Reading a nanobody interface, one swap at a time

The surface this binder covers is a patchwork of helix, strand and loop, where aromatic and aliphatic side chains lie among charged ones. It belongs to a nucleotidyltransferase domain-containing protein from Oscillospiraceae.

The target sequence is: MKELDFIRDQIVRIADPTRIYLFGSYARGTQRPESDFDICIVARTENKRRLLTELYFLVEAEHPIDFLLYTPEEWEACLADELSFASQLSREGVLLYG

The starting nanobody is: QVQLQESGGGLVQAGGSLRLSCAASGSIVSIIVMGWYRQAPGKQRELVAAIASSGGTDYANSVKGRFTISRDNAANTVYLQMNSLKPEDTAVYYCNVEGISEWGIGGVYWGQGTQVTVSS

The two are predicted to dock like this:
């Protein structure tokens, strides 16, 4: 999907992530036309709130985006529990980058 | 130590409503995502609904339009409003938090669970 490629490329420039996933209704194929994209980003940052604010401000898209942000350390810690949201996302999400 | 306290479960007739709540306390410094999972007898625990710190929500297809997740960030509390309940919603419901402790270690935290029983 060209819109997702455009979103991915913008996030890479802003956040220098290790991974980007699409999750939620678009990843499951159950989206409605008005549905937000759900995007999970794994990226190193000293200030998650500032990075999320930059992403929301700078990323251009035709659909609204809901961002979920983990640092690599948080991501790995949450993956240690195979029932966690992070673990489910890593199995069922669509890898866009990484 | 992080503690999660669920409340609001119980017995309800099909078509009825319940509101679950879960308060997180202890040494959580920041929260990444909060959510509700459920496990019926003989089945795997499954995601019901999640809400990110930024406000984005995700729902299992089987509950969309009937259940609503919300949070009170000041109270570190997550809620699940369950409407139009069906017997197949019968399960133990678990609160879940992914967060960071005072020691900077990310982690996954689970409540003890609260039983929801929907009779026909």
């Amino acid at each position: 999907m060209k819109e997702l490629d455009f979103i991915r490329d913008q996030i890479v420039r802003i956040a220098d992530p290790t991974r980007i996933y699409l999750f939620g209704s678009y990843a499951r194929g159950t989206q409605r036309p008005e549905s937000d994209f759900d995007i999970c980003i794994v990226a190193r940052t000293e200030n998650k709130r500032r990075l999320l604010t930059e992403l929301y401000f700078l990323v251009e898209a035709e659909h609204p985006i809901d961002f979920l942000l983990y640092t690599p350390e948080e991501w790995e810690a949450c993956l240690a529990d195979e029932l966690s949201f992070a673990s489910q996302l890593s199995r069922e999400g669509v890898l866009l980058y990484g | 130590q992080v503690q999660l306290q669920e409340s609001g479960g119980g017995l309800v007739q099909a078509g009825g409503s319940l509101r679950l709540s879960c308060a997180a306390s202890g040494s959580i410094v920041s929260i990444i995502v909060m959510g509700w999972y459920r496990q019926a007898p003989g089945k795997q625990r499954e995601l019901v609904a999640a809400i990110a710190s930024s406000g984005g929500t995700d729902y299992a297809n089987s509950v969309k339009g009937r259940f609503t997740i919300s949070r009170d960030n000041a109270a570190n509390t997550v809620y699940l409003q369950m409407n139009s309940l069906k017997p197949e919603d019968t399960a133990v419901y678990y609160c879940n938090v992914e967060g960071i402790s005072e020691w900077g270690i990310g982690g996954v935290y689970w409540g003890q669970g609260t039983q929801v029983t929907v009779s026909s």

Numbering runs sequentially along each chain and follows no antibody scheme. All structures here are computer models, and their effects on binding are predicted, not measured. Each trial makes one swap in the incumbent, the best binder so far, beginning with the starting nanobody.

Does binding get worse or better with E98Q, in the binder's CDR3? Prediction: much worse, most likely. E98 hydrogen bonds to the target's Y70 and to the backbone of F85 and A86, while resting against C78 and F85. Glutamine has nearly the same shape but no charge. The variant cannot be placed reliably, so its contacts are unknown, and we keep glutamate.

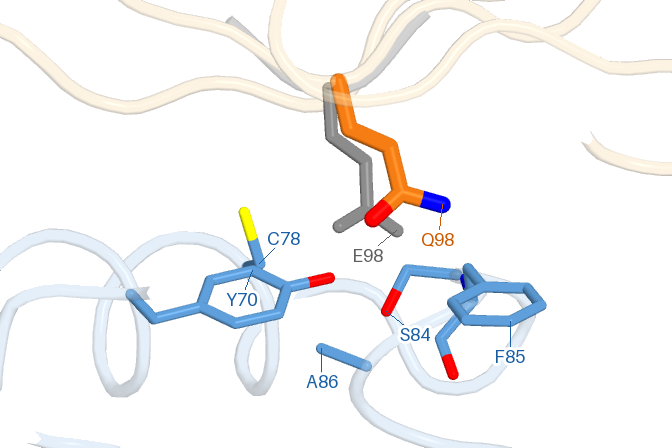
E98Q, laid onto the earlier design's pose near Y70, F85 and A86, with the old side chain gray, the new one orange and target residues blue. These views use one predicted model apiece and draw its polar contacts as dashes; the discussion ignores those that don't recur across predictions.

Would V108F, also in CDR3, be a step backward? Prediction: yes, a long one. The binder's valine fits against target C78, D81 and S84, whereas phenylalanine yields no dependable binding arrangement. Perhaps the ring needs more room than this spot offers.

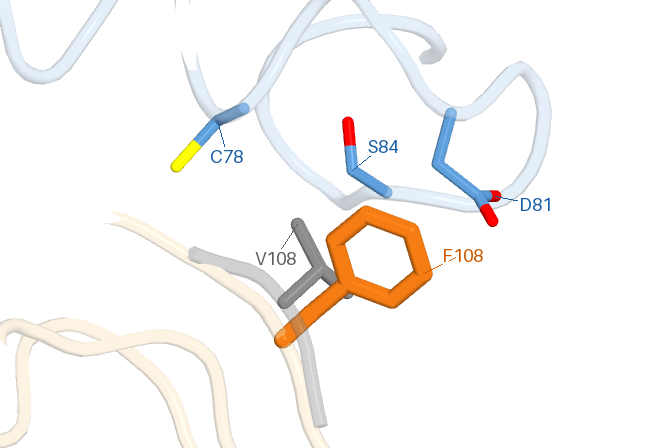
V108F beside target C78, D81 and S84.

Does D58W, in CDR2, hold the target more tightly? Prediction: seemingly yes. Aspartate forms a salt bridge with target R28; tryptophan gives that up and lies against target F85. The binder's Y37 also gains a hydrogen bond to the backbone of target L83. Covering an aromatic surface may be worth more here than pairing charges. The D58W variant becomes the incumbent.

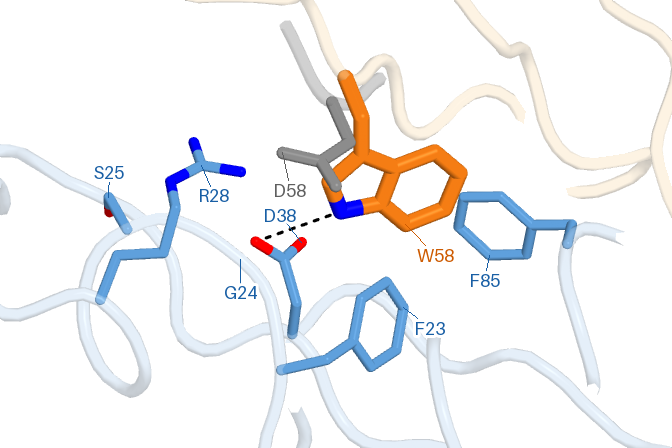
D58W with target F23, R28 and F85 nearby.

With W58 in place, is binding worse or better for E98Q? Prediction: far worse, most likely. The incumbent's glutamate still bonds to target Y70 and the F85 and A86 backbone, and the glutamine variant again has no trustworthy placement. The gain in CDR2 apparently cannot cover for this swap.

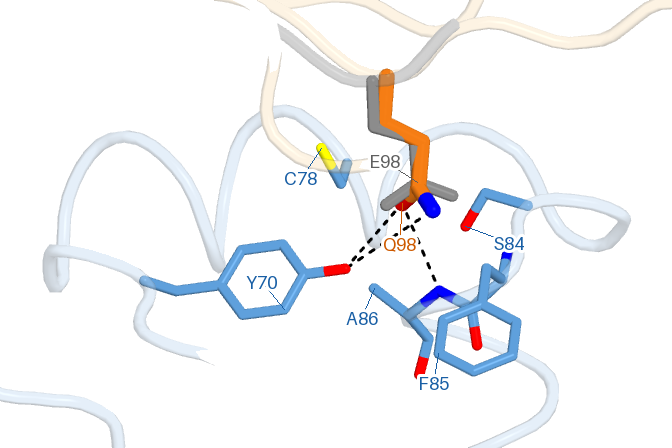
E98Q near target Y70, C78, F85 and A86.

Would Y59F, in CDR2, set the binder back? Prediction: no, it is more like standing still. Tyrosine only grazes target R28 in the incumbent, and phenylalanine does the same. The hydroxyl seems to add little at the interface, and the incumbent stays.

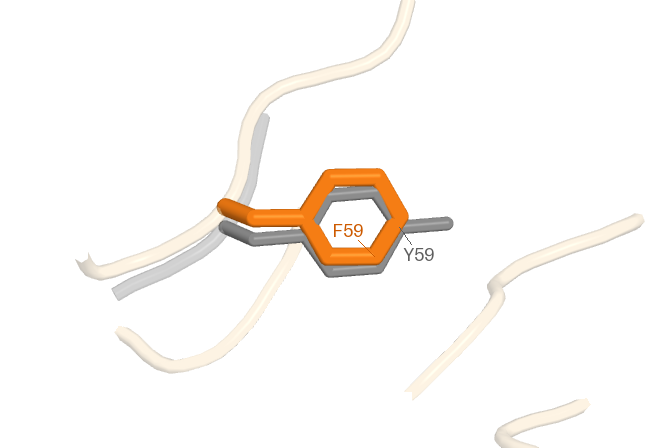
Y59F, with no target residue close enough to be drawn.

Does I32L, in CDR1, tighten the grip? Prediction: seemingly not; the grip loosens. Isoleucine touches target L68, Y70 and E74. Leucine keeps Y70 and E74 but loses L68, which the binder's V33 now meets. These side chains are equal in size and similarly hydrophobic, so where they branch probably matters.

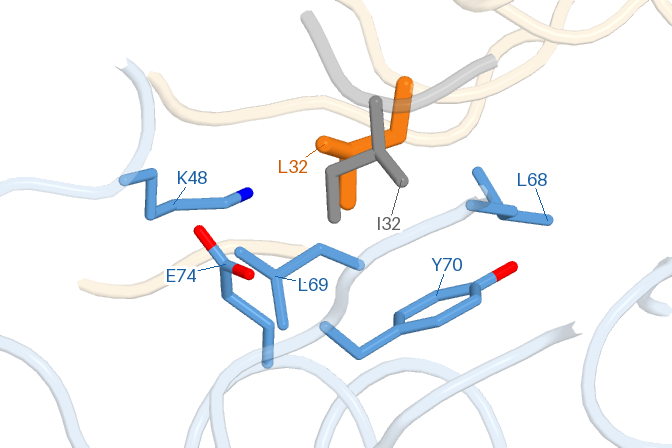
I32L among target L68, Y70 and E74.

Which way does binding go with E98M? Prediction: sharply down, most likely. Methionine is long and flexible, but it is no substitute for a carboxylate in hydrogen bonds to target Y70 and the nearby backbone. No convincing complex emerges, which suggests that filling the space is not enough.

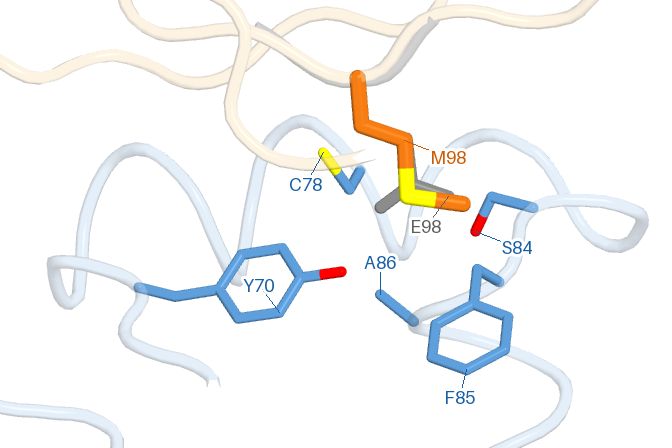
E98M, laid onto the earlier design's pose, near target Y70, C78 and F85.

Is W58M a step backward? Prediction: yes, binding worsens greatly. Methionine still touches target F85, as tryptophan does, but elsewhere the binder's S54 loses its hydrogen bond and packing with target Y56. A broad, rigid ring may seat CDR2 in a way that a flexible chain cannot.

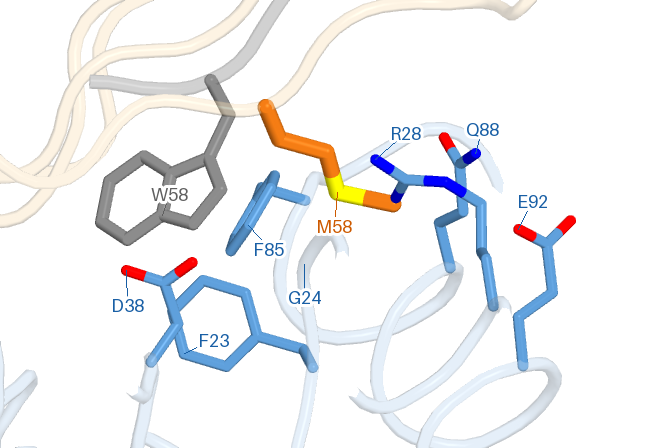
W58M near target F23, R28, F85 and Q88.

Does the E98I variant hold on more firmly? Prediction: seemingly not; its hold is far weaker. Isoleucine might suit the nonpolar surfaces of target C78 and F85, but it offers nothing to the polar groups that glutamate engages. Its position on the target remains unresolved.

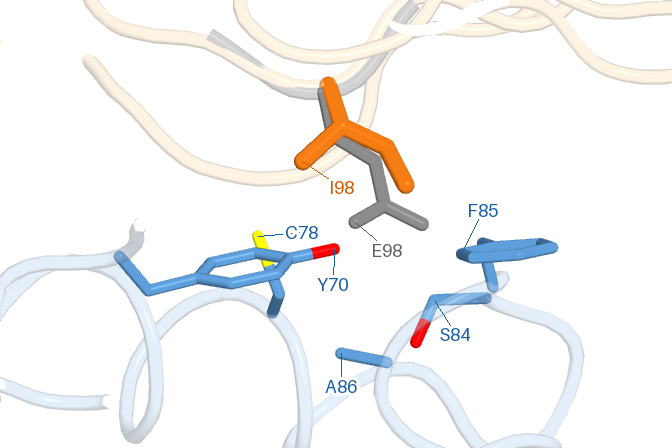
E98I, laid onto the earlier design's pose, beside target C78, F85 and A86.

Is binding worse or better with E98A? Prediction: much worse, most likely. Alanine removes the carboxylate that bonds to target Y70, F85 and A86, and the modelling settles on no reliable arrangement. So small a residue is unlikely to crowd anything, which points to the missing interactions as the cause.

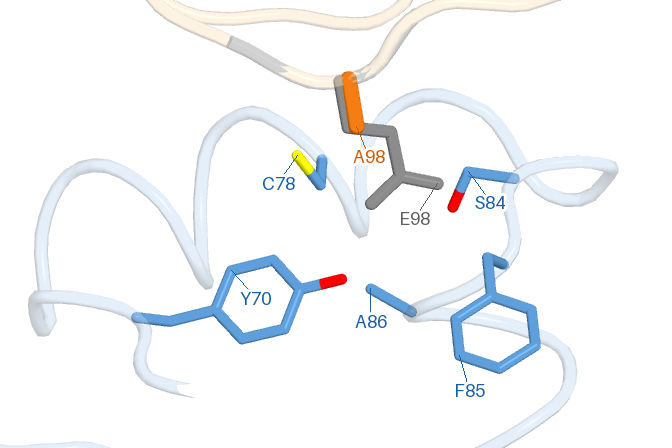
E98A with target Y70, F85 and A86.

Would E98D cost the binder ground? Prediction: yes, binding worsens, though less than with the other swaps so far at this position. Aspartate keeps the hydrogen bonds to target Y70 and the A86 backbone, and it touches Y70 and C78. It loses both the backbone bond and the packing with F85. The charge appears to suit the site, but the side chain is one carbon shorter.

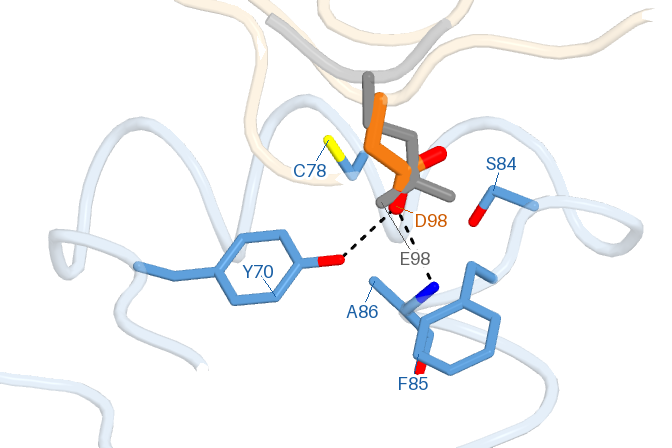
E98D near target Y70, C78, F85 and A86.

Does G107W, in CDR3, give a tighter hold? Prediction: seemingly not; the hold loosens greatly. Glycine just brushes target A77 and C78, while tryptophan presses against E74 and A77. Those added contacts do not explain the loss. The loop may depend on glycine's backbone freedom, or the ring may be too bulky.

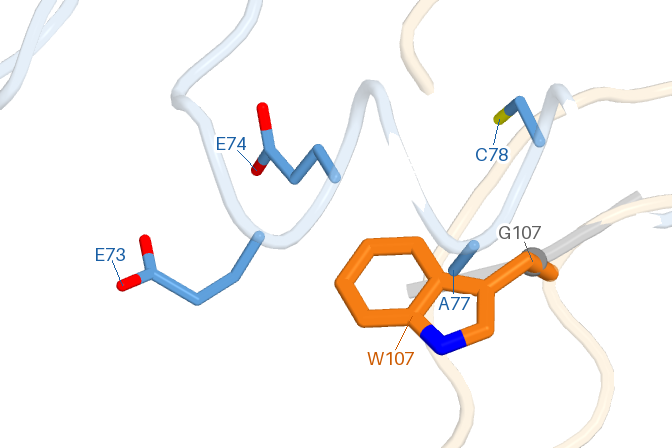
G107W beside target E74, A77 and C78.

For E98R, does binding improve or decline? Prediction: it declines steeply, most likely. Arginine reverses the charge and donates hydrogen bonds where glutamate accepts them, plausibly a poor match for the target backbone at F85 and A86. The variant has no credible placement from which to read contacts.

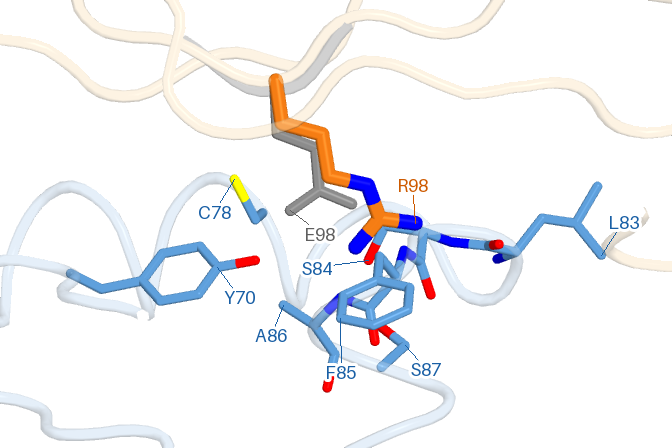
E98R, laid onto the earlier design's pose, near target Y70, S84, F85 and A86.

Would V33T, in CDR1, be a step backward? Prediction: yes, binding worsens. Valine lies against target F85; threonine keeps that contact and adds L68. The shapes are similar, but a hydroxyl now replaces a methyl group between hydrophobic neighbours. It gains no hydrogen bond to the target, so shielding it from water probably carries a cost.

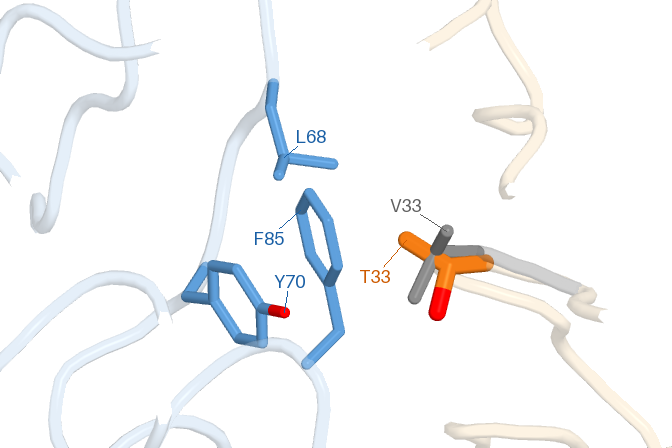
V33T with target L68, Y70 and F85.

Does W58I hold the target more tightly? Prediction: seemingly not; the grip slackens. Isoleucine retains tryptophan's contact with target F85 and adds R28, while the binder's V33 picks up target L68. The contacts alone do not account for the decline. Taken with methionine, the result suggests that the size or flatness of the ring counts for more than simply reaching F85.

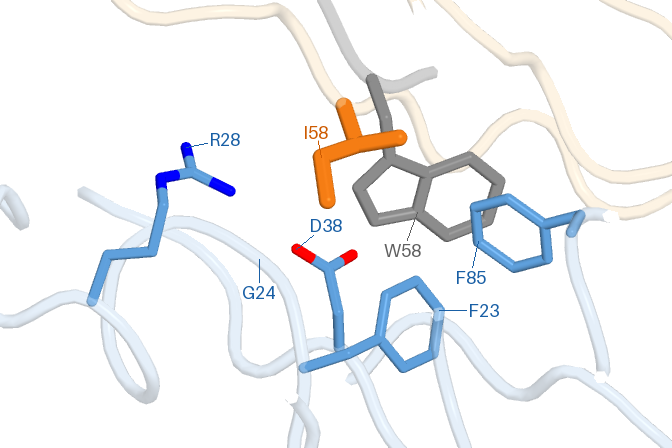
W58I near target F23, R28 and F85.

Does binding get worse or better with I32R? Prediction: far worse, most likely. Arginine still touches target L68 and Y70, forms a salt bridge with E74 and bonds to the L69 backbone. But it also brings its positive charge up against target K48. Elsewhere, the binder's V33 gains target L68, and its S54 loses hold of target Y56. Repulsion and a shifted fit may outweigh the new bonds.

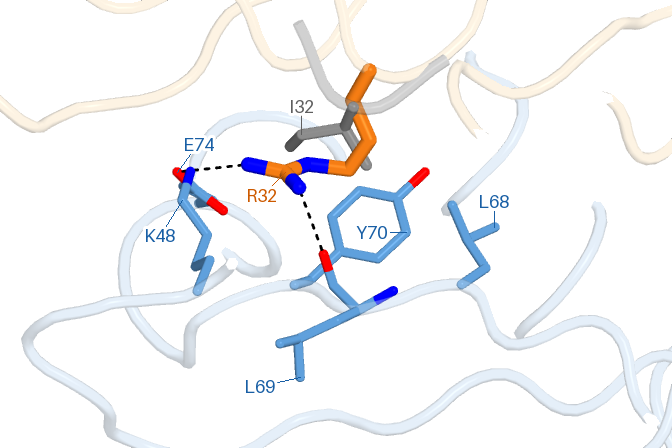
I32R among target K48, L69, Y70 and E74.

Is E98Y a setback? Prediction: yes, a large one. Tyrosine can form hydrogen bonds, but its neutral hydroxyl on a bulky ring is unlikely to reproduce glutamate's links to target Y70, F85 and A86. The models give no dependable picture of this complex.

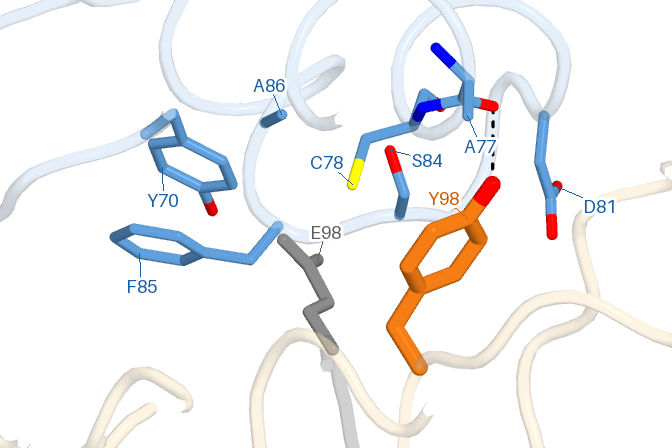
E98Y near target Y70, C78, D81 and F85.

Does A52F, in CDR2, strengthen the grip? Prediction: seemingly yes. Alanine scarcely reaches target L68, whereas phenylalanine nestles against F23, L68 and F85, apparently filling vacant hydrophobic space. Around it, the binder's V33 gains target L68 as I32 lets go of it. The binder's Y37 now rests on target L83, and the Y59 backbone bonds to target R28. Carrying both F52 and W58, this variant becomes the incumbent.

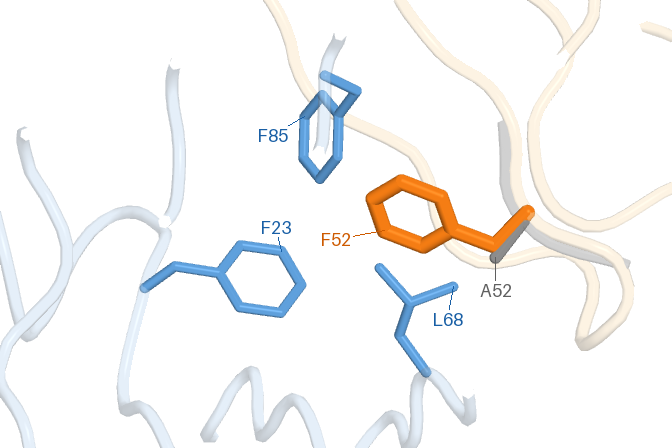
A52F with target F23, L68 and F85.

With F52 added, is binding worse or better for E98Q? Prediction: much worse, most likely. This time there are contacts to inspect. Glutamine keeps the hydrogen bond to target Y70 and still touches C78 and F85, but the bonds to the F85 and A86 backbone are gone. These residues begin a helix, where exposed backbone NH groups commonly welcome a negative charge. A need for a carboxylate that reaches both would fit every swap tried here, including the milder loss with aspartate.

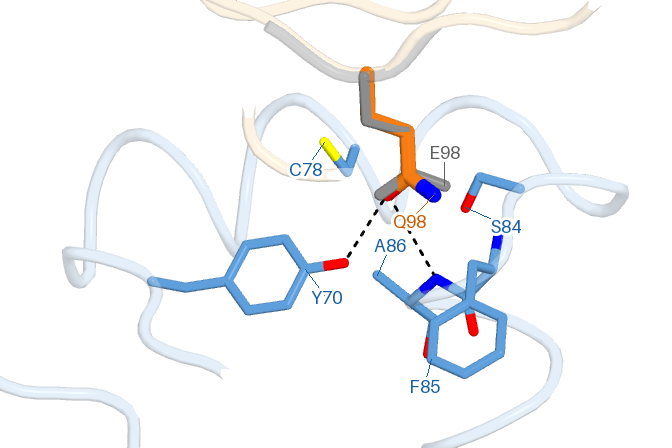
E98Q beside target Y70, S84, F85 and A86.

The best design overall carries A52F and D58W. It is predicted to bind far better than the starting nanobody, and its interface is modelled with confidence.

The final sequence is: QVQLQESGGGLVQAGGSLRLSCAASGSIVSIIVMGWYRQAPGKQRELVAAIFSSGGTWYANSVKGRFTISRDNAANTVYLQMNSLKPEDTAVYYCNVEGISEWGIGGVYWGQGTQVTVSS

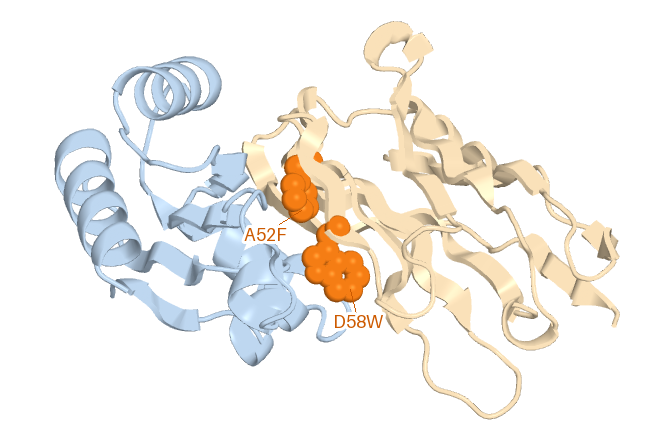
The whole final complex, with the target pale blue, the binder pale orange and the changed side chains, F52 and W58, as orange spheres.

What does this target want from a binder? The predictions favor a hydrophobic enclosure around target F85, with large aromatic side chains in CDR2: F52 reaching F23, L68 and F85, and W58 lying against R28 and F85. The binder's V33, L47 and A50 complete that enclosure. Beside it they favor glutamate at binder position 98, with the charge and length to engage target Y70 and the backbone of F85 and A86.

Around this core, the predictions favor keeping the binder's branched, nonpolar I32, V33 and V108, and its glycine at 107. The framework contributes too, with Y37 bonding to the target backbone at L83 and F85, and W110 to target D81, although neither is varied here. Binder position 59 accepts tyrosine or phenylalanine about equally.

The changes to avoid, on these predictions, are replacing E98, trading the ring at 58 for an aliphatic chain, putting a hydroxyl at 33 or large rings at 107 and 108, and altering I32, especially to a positive charge near target K48. Extra contacts do not by themselves improve the modelled binding; the favored side chains match both the shape and the chemistry of the surface they cover.